Designing a nanobody against Campylobacter jejuni peptide deformylase

Target, peptide deformylase from Campylobacter jejuni subsp. jejuni serotype O:2: MVRKIITYPNPRLFLNSEIVNKFDTELHTLLDDMYETMIASNGVGLAAIQVDIPLRVLLVNIFDENDEQKKEDLLEIINPEIIPLDEEMITCTEGCLSVPDFFEEVKRYNHILLKYQDRFGEFKELEAKGFLAVAIQHENDHLNGHLFIEKISFAKRQKFDKEFKKKKKNHKKEK

Starting nanobody, numbered sequentially along the chain: EVQLVESGGGLVQAGGSLRLSCVASGITRPLQIMAWYRQPPGNERDWVATIFFKNTYYADSVKGRFTVSRDNAKNTLYLQMNSLEPEDTATYYCWDFFEQIWGQGTLVTVSS

Here is the predicted structure of the unmutated complex.
């Protein structure tokens, strides 16, 4: 079932998400709904808090070299821990389903170790580099109540605030 | 050697159009994650548009006026800019995520 994505400035986006202790049918339904929601929104990542569920659950499903987003590449990531493997940084123009129509430069670690649990509670590890590493770090920030707009320059944050205010004004006029 | 070379900038009257090109020499893979930025005089770079695999995204200030596209056979990223406004005056840069490189920039001046 496709779920509603909550958007900035909804205060629930800033909650610290809770550890998952039960790996049951309710969790599996959430994961399946999140996948449908992410794909329907043309996303490559989604955190459970973005569908108003404050659990430490995220999905990442990036495109491959052939521009294909295959379900076999889907990562279901529960209770993640991220460990940078070196100090190399990478810059990405990031966007977010919860902050529509806004992209900006964000620096992230290029090389990480991800420790997590799968939908059955089994512990897994994954080394990630490049855009996969960026996507995982982006989604993990959601679990800690952070949006990528918190990592951009002051000047760019002011630009974001101006554009956001203009969008709200335009919605009123369309009514 | 991998480099990005922008071209197509210039002086144009408000309401006019320009097409920018970014040639990605030394890259043999498809152009999958690339972006256009612009730097107005005396300001930081601002995001303009992104190609992200088969998807495109635009800043609110240019949506409906600018179109980003690519031609993998020519290793070139394009930015078609229509209905130009004085606020679009900037040096325009292309960016490639995988190489982590910028081009040298091409200046666009929109006169009122």
């Amino acid at each position: 079932m496709v779920r509603k994505i909550i958007t900035y400035p909804n205060p629930r986006l800033f909650l610290n998400s809770e550890i998952v202790n039960k790996f049951d049918t309710e969790l599996h339904t959430l994961l399946d709904d999140m996948y449908e929601t992410m794909i329907a929104s043309n996303g490559v990542g989604l955190a459970a808090i973005q569908v108003d569920i404050p659990l430490r659950v995220l999905l990442v499903n990036i495109f491959d070299e052939n521009d294909e987003q295959k379900k076999e590449d889907l990562l279901e990531i529960i209770n993640p821990e991220i460990i940078p493997l070196d100090e190399e940084m990478i810059t990405c123009t990031e966007g977010c389903l919860s902050v529509p129509d806004f992209f900006e430069e964000v620096k992230r670690y290029n090389h990480i170790l991800l420790k997590y649990q799968d939908r059955f509670g089994e512990f897994k590890e994954l080394e990630a580099k490049g855009f996969l590493a960026v996507a995982i770090q982006h989604e993990n920030d959601h679990l800690n109540g952070h949006l990528f707009i918190e990592k951009i320059s002051f000047a760019k944050r002011q630009k974001f605030d101006k554009e956001f205010k203009k969008k709200k004004k335009n919605h009123k006029k369309e009514k | 050697e991998v480099q990005l070379v922008e071209s197509g900038g210039g002086l144009v009257q408000a309401g006019g159009s320009l097409r920018l090109s970014c040639v990605a020499s030394g890259i043999t893979r498809p152009l999958q994650i690339m972006a256009w930025y612009r730097q107005p005089p005396g300001n930081e770079r601002d995001w303009v548009a992104t190609i992200f695999f088969k998807n495109t995204y635009y800043a609110d200030s240019v949506k409906g006026r600018f179109t980003v596209s690519r031609d993998n056979a020519k290793n070139t990223l394009y930015l078609q800019m229509n209905s130009l406004e004085p606020e679009d005056t900037a040096t325009y840069y292309c960016w490639d995520f995988f190489e982590q490189i910028w081009g040298q920039g091409t200046l666009v001046t929109v006169s009122s």

All structures and binding effects described here are predicted by computation, and none is measured in a laboratory.

1. In the binder's CDR2 loop, Asn55 only grazes target Asn42 and Phe63. What does Asn55 to Arg do? Prediction: The score is about level, so the starting design remains the incumbent. Arginine rests against both residues and hydrogen-bonds to the Asn42 backbone. Losses elsewhere may offset this: binder Trp47 gives up a backbone hydrogen bond to target Glu104, and binder Lys54 leaves Phe63.

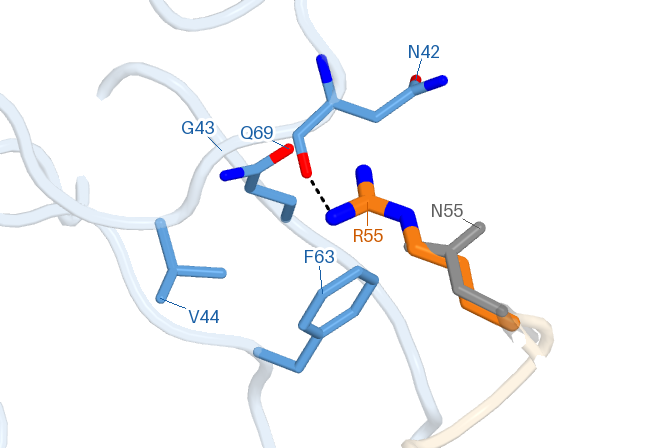
Asn55 to Arg, with the old side chain gray, the new one orange, and target residues including Asn42 and Phe63 blue. The close-ups each come from a single predicted structure, whose polar contacts are dashed; the discussion ignores those that don't recur across predictions.

2. Binder Phe53, in CDR2, lies against target Phe63 and Asp67. How does Phe53 to Trp fare? Prediction: The calculation favors it, and it becomes the incumbent. Tryptophan keeps both contacts and adds target Ile62 and Phe131, although binder Phe52 loses Phe63. The larger ring probably covers this hydrophobic patch more fully.

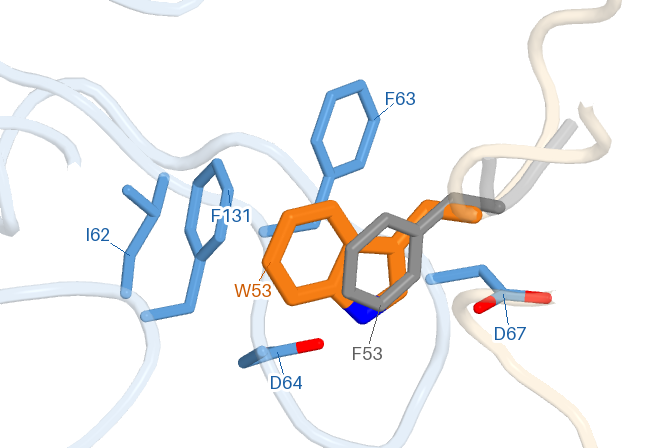
Phe53 to Trp beside target Ile62, Phe63, Asp67 and Phe131.

3. Binder Asn55 still sits at the fringe of target Asn42 and Phe63. What follows from Asn55 to Gln? Prediction: The calculation has no clear preference, and the incumbent stays. Glutamine settles against Asn42, while binder Trp53 trades target Asp67 for Val44 and binder Gln32 loses target Glu65. These shifts may cancel.

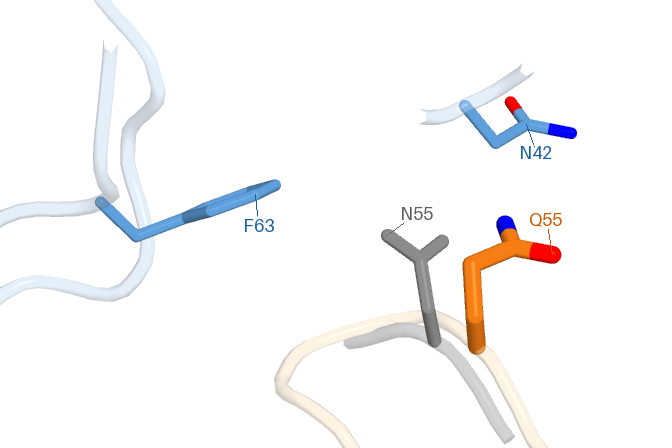
Asn55 to Gln near target Asn42 and Phe63.

4. Binder Pro30 in CDR1 brushes target Glu65, binder Trp53 covers target Ile62, Phe63, Asp67 and Phe131, and binder Glu99 in CDR3 has no steady partner. How do Pro30 to Gly, Trp53 to Phe and Glu99 to Asp perform together? Prediction: The combination is far inferior by the score and is dropped. Phe53 retains only Phe63, and neither Gly30 nor Asp99 steadily touches the target. Undoing trial 2 probably contributes, and glycine may loosen CDR1, but this trial cannot apportion the loss.

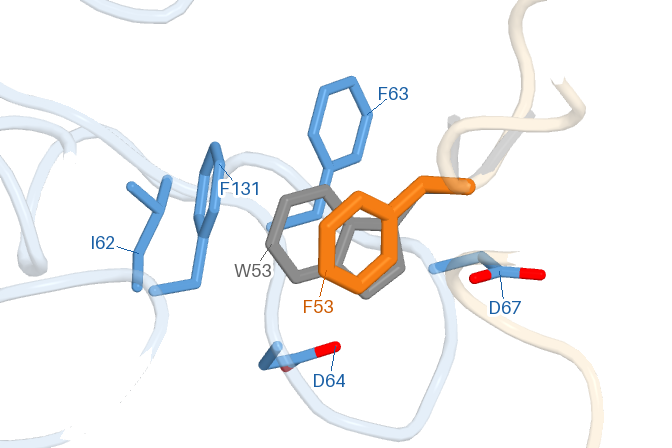
Trp53 to Phe beside target Ile62, Phe63, Asp67 and Phe131.

5. In CDR1, binder Ile33 touches target Phe131. Does Ile33 to Val matter? Prediction: The score hardly moves, and the incumbent keeps isoleucine. The shorter valine has no lasting contact, binder Trp53 loses target Ile62, and binder Asn55 gains a hydrogen bond to the target's Asn42 backbone. The Ile33 contact thus seems dispensable.

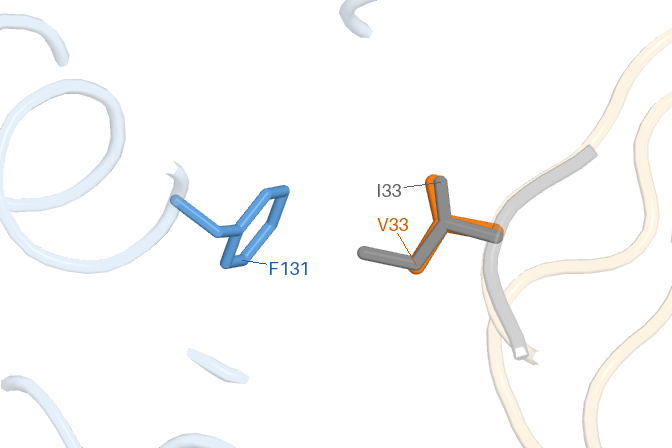
Ile33 to Val next to target Phe131.

6. Binder Trp53 spans the patch around target Phe63, which binder Lys54 also touches. In CDR3, Gln100 lies against target Ile90 and Thr91 and hydrogen-bonds to the latter's backbone. What comes of Trp53 to Phe, Lys54 to Asn and Gln100 to Thr? Prediction: The calculation strongly disfavors the set, leaving the incumbent in place. No reliable binding pose emerges. Shortening three contacting side chains may remove too much support, though no single edit can be blamed.

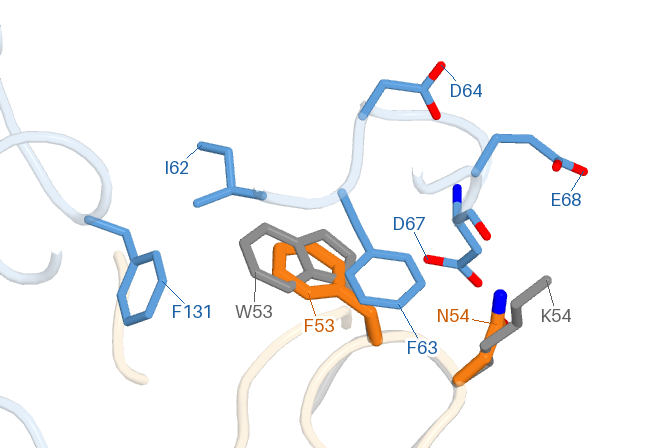
Trp53 to Phe and Lys54 to Asn, overlaid on the earlier pose near target Ile62, Phe63, Asp67 and Phe131.

7. Binder Tyr57, in CDR2, leans on target Phe103 and hydrogen-bonds to the backbone of target Asn42. What is the effect of Tyr57 to Trp? Prediction: It is far inferior by the score, so tyrosine stays. The binder can no longer be placed with confidence. Tryptophan lacks the hydroxyl and may be too broad for this site.

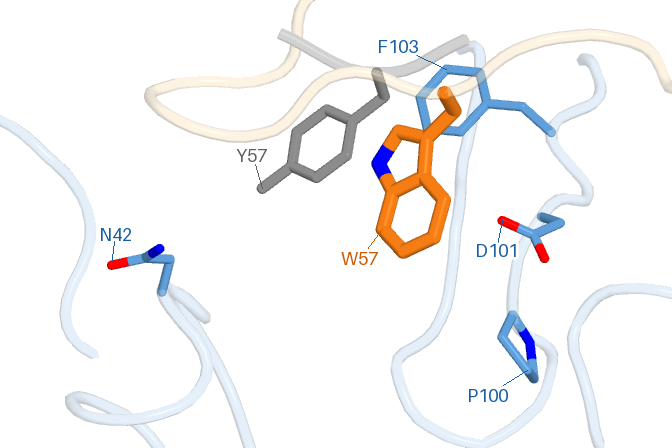
Tyr57 to Trp among target Asn42, Pro100, Asp101 and Phe103.

8. With binder Tyr57 still bridging target Asn42 and Phe103, how does Tyr57 to Arg compare? Prediction: This edit is disfavored by the calculation and is not kept. Arginine reproduces both contacts, so these do not explain the result. Binder Phe52, however, loses target Val44 and Phe131, suggesting that nearby packing is disturbed.

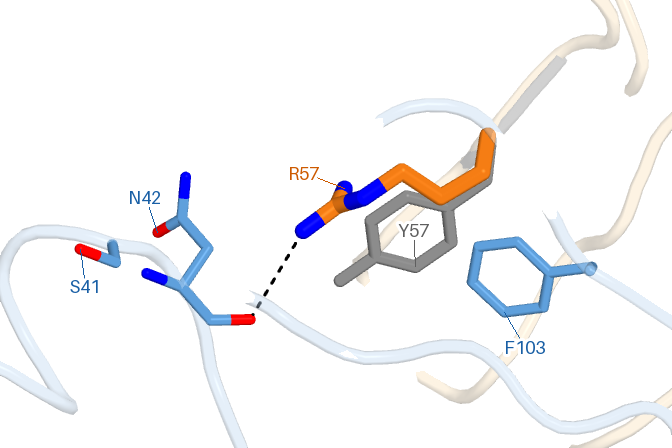
Tyr57 to Arg with target Ser41, Asn42 and Phe103.

9. In CDR3, binder Phe97 sits among target Ile90, Thr91, Cys92, Gly130, Phe131 and Val134. What happens with Phe97 to Leu? Prediction: The variant is strongly disfavored, and the incumbent stands. Its pose is too uncertain to assign contacts. Leucine is hydrophobic too, but probably cannot fill this space between strand and helix as the flat ring does.

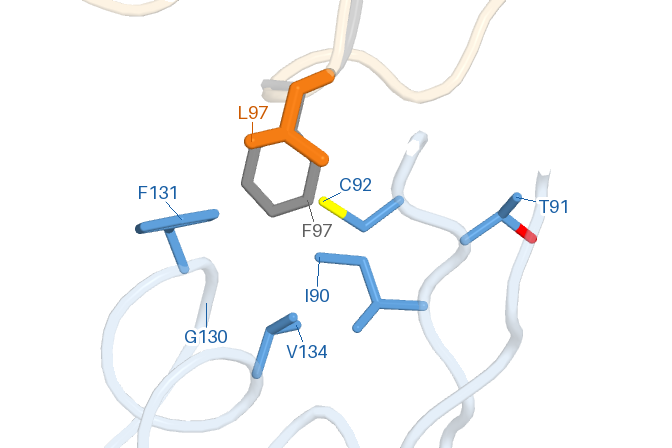
Phe97 to Leu, overlaid on the earlier pose among target Ile90, Cys92, Phe131 and Val134.

10. In CDR2, binder Phe52 contacts target Val44 and Phe131. What happens with Phe52 to Leu? Prediction: The variant is superior by the score and becomes the incumbent. Leucine keeps both contacts, binder Thr50 now reaches target Phe103, and binder Asn55 hydrogen-bonds to the target's Asn42 backbone. A smaller hydrophobic side chain may let the loop settle closer.

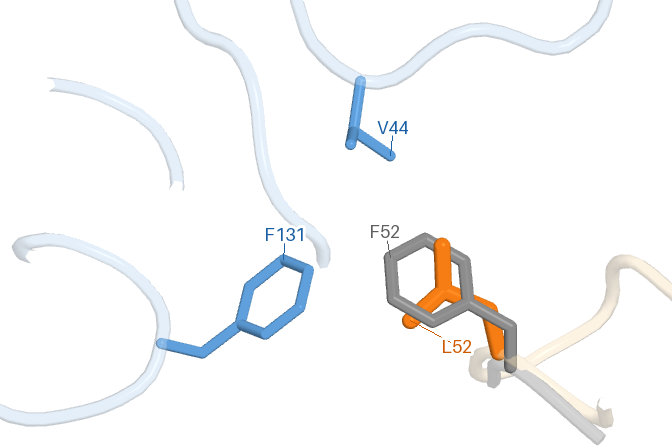
Phe52 to Leu against target Val44 and Phe131.

11. Along the binder's CDR2, Thr50 touches target Phe103, Asn55 bonds to the backbone of target Asn42, and Ala59 skims target Asp101. What do Thr50 to Asn, Asn55 to Gln and Ala59 to Pro do together? Prediction: The calculation favors the trio, and all three enter the incumbent. Asn50 keeps Phe103, Gln55 rests on Asn42, and Pro59 still only skims Asp101. Target Val44 passes from binder Leu52 to Trp53, which leaves target Asp67, and binder positions 55 and 57 lose their hydrogen bonds to Asn42. These contacts do not clearly explain the gain. Proline might stiffen the backbone, but no edit is isolated here, and Gln55 alone is neutral in trial 3.

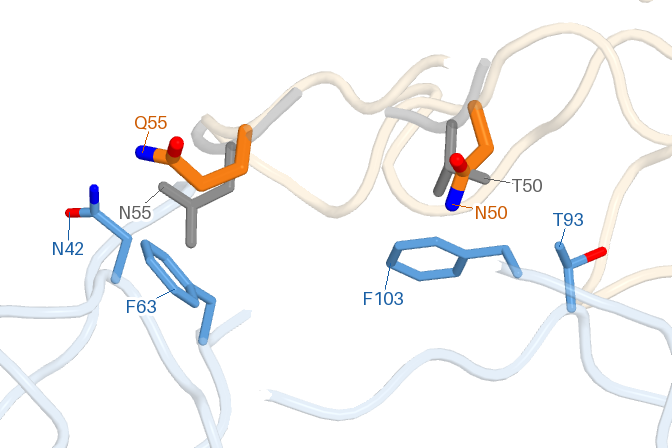
Thr50 to Asn and Asn55 to Gln with target Asn42, Phe63, Thr93 and Phe103.

12. Binder Gln100 lies along target Ile90 and Thr91, hydrogen-bonding to the Thr91 backbone. How does Gln100 to Ser fare? Prediction: It is far inferior by the score and is discarded. No dependable pose is found. Serine is probably too short to reach that backbone, as threonine may be in trial 6.

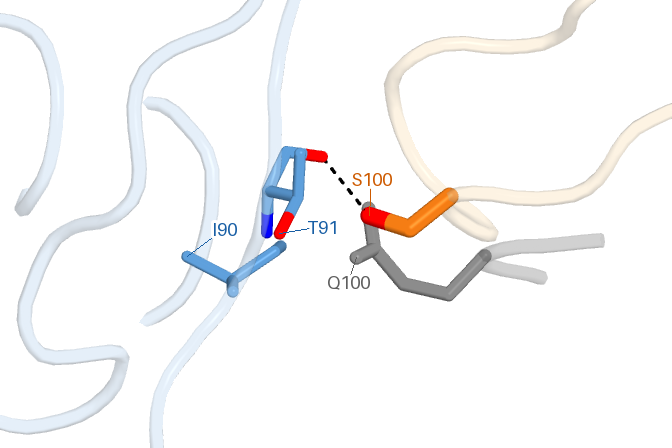
Gln100 to Ser beside target Ile90 and Thr91.

13. Binder Leu52 now rests on target Phe131. What does Leu52 to Asn bring? Prediction: The calculation heavily disfavors it, and leucine remains. Asparagine leaves Phe131 and merely brushes target Phe103. Binder Asn50 gains target Thr93 and binder Gln55 bonds to the target's Asn42 backbone, evidently without compensating. Since asparagine and leucine are similar in size, polarity is the likely problem.

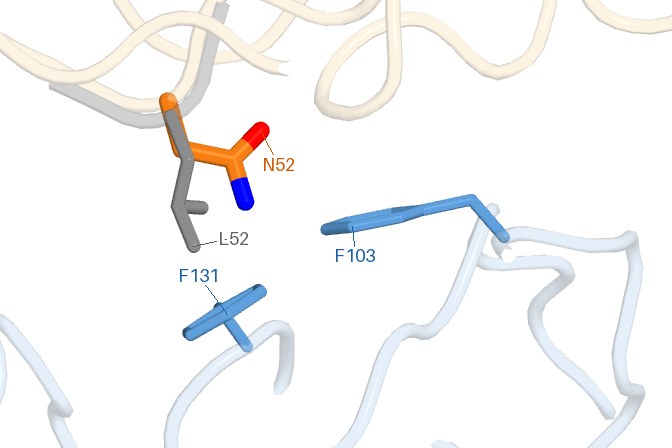
Leu52 to Asn near target Phe103 and Phe131.

14. Binder Gln32, in CDR1, hydrogen-bonds to target Asp67 and the backbones of Asp64 and Glu65. Binder Asn50 touches target Phe103, and binder Phe97 occupies the site around target Ile90 and Phe131. What results from Gln32 to Gly, Asn50 to Val and Phe97 to Val? Prediction: The set is far inferior to the incumbent, which stays. The model gives no trustworthy pose. Losing the Phe97 ring is a plausible cause given trial 9, but glycine also removes a hydrogen-bonding side chain, and the three effects cannot be separated.

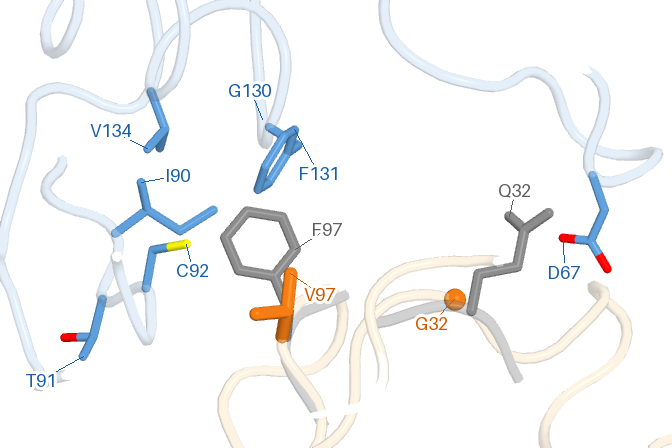
Phe97 to Val and Gln32 to Gly, overlaid on the earlier pose near target Asp67, Ile90, Phe131 and Val134.

15. Binder Trp53 contacts target Val44, Ile62, Phe63 and Phe131. How does Trp53 to Leu compare? Prediction: It is strongly disfavored by the calculation, so tryptophan is retained. The binder's placement becomes uncertain. Together with the phenylalanine results, this suggests that the patch rewards a broad aromatic surface.

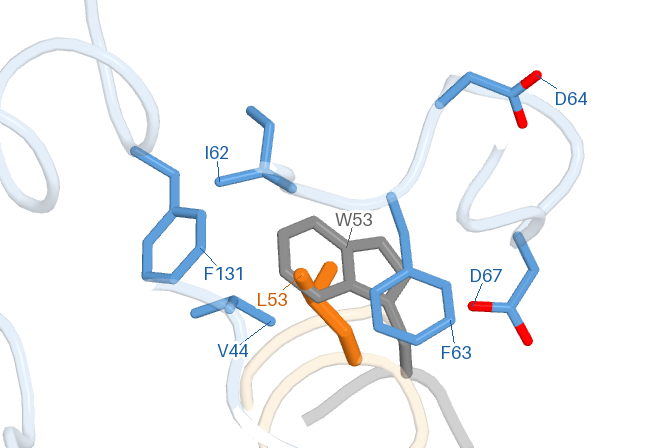
Trp53 to Leu among target Val44, Ile62, Phe63 and Phe131.

The best design is the incumbent from trial 11, far superior to the start by the score and with a confidently predicted interface. It carries Thr50 to Asn, Phe52 to Leu, Phe53 to Trp, Asn55 to Gln and Ala59 to Pro.

Final nanobody: EVQLVESGGGLVQAGGSLRLSCVASGITRPLQIMAWYRQPPGNERDWVANILWKQTYYPDSVKGRFTVSRDNAKNTLYLQMNSLEPEDTATYYCWDFFEQIWGQGTLVTVSS

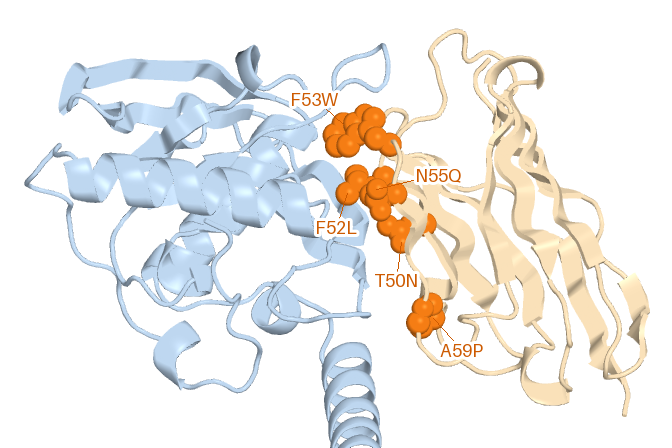
The final complex, with the target pale blue, the binder pale orange and side chains that differ from the start as orange spheres.

Against this target, the predictions favor a binder that surrounds target Phe131 with well-fitted hydrophobic side chains: tryptophan at 53, phenylalanine at 97 and the smaller leucine at 52. They also favor tyrosine at 57, against target Phe103, and glutamine at 100, long enough to reach the target's Thr91 backbone. Binder Asn50, Gln55 and Pro59 are favored as a group, while positions 33 and 55 tolerate the alternatives tried. The modelled interface also includes the hydrogen bonds of binder Gln32 and framework contacts, such as binder Trp47 against target Phe102 and Phe103, whose individual worth is untested. The predictions argue against shrinking binder residue 53, 97 or 100, making 52 polar, or replacing Tyr57 with tryptophan or arginine.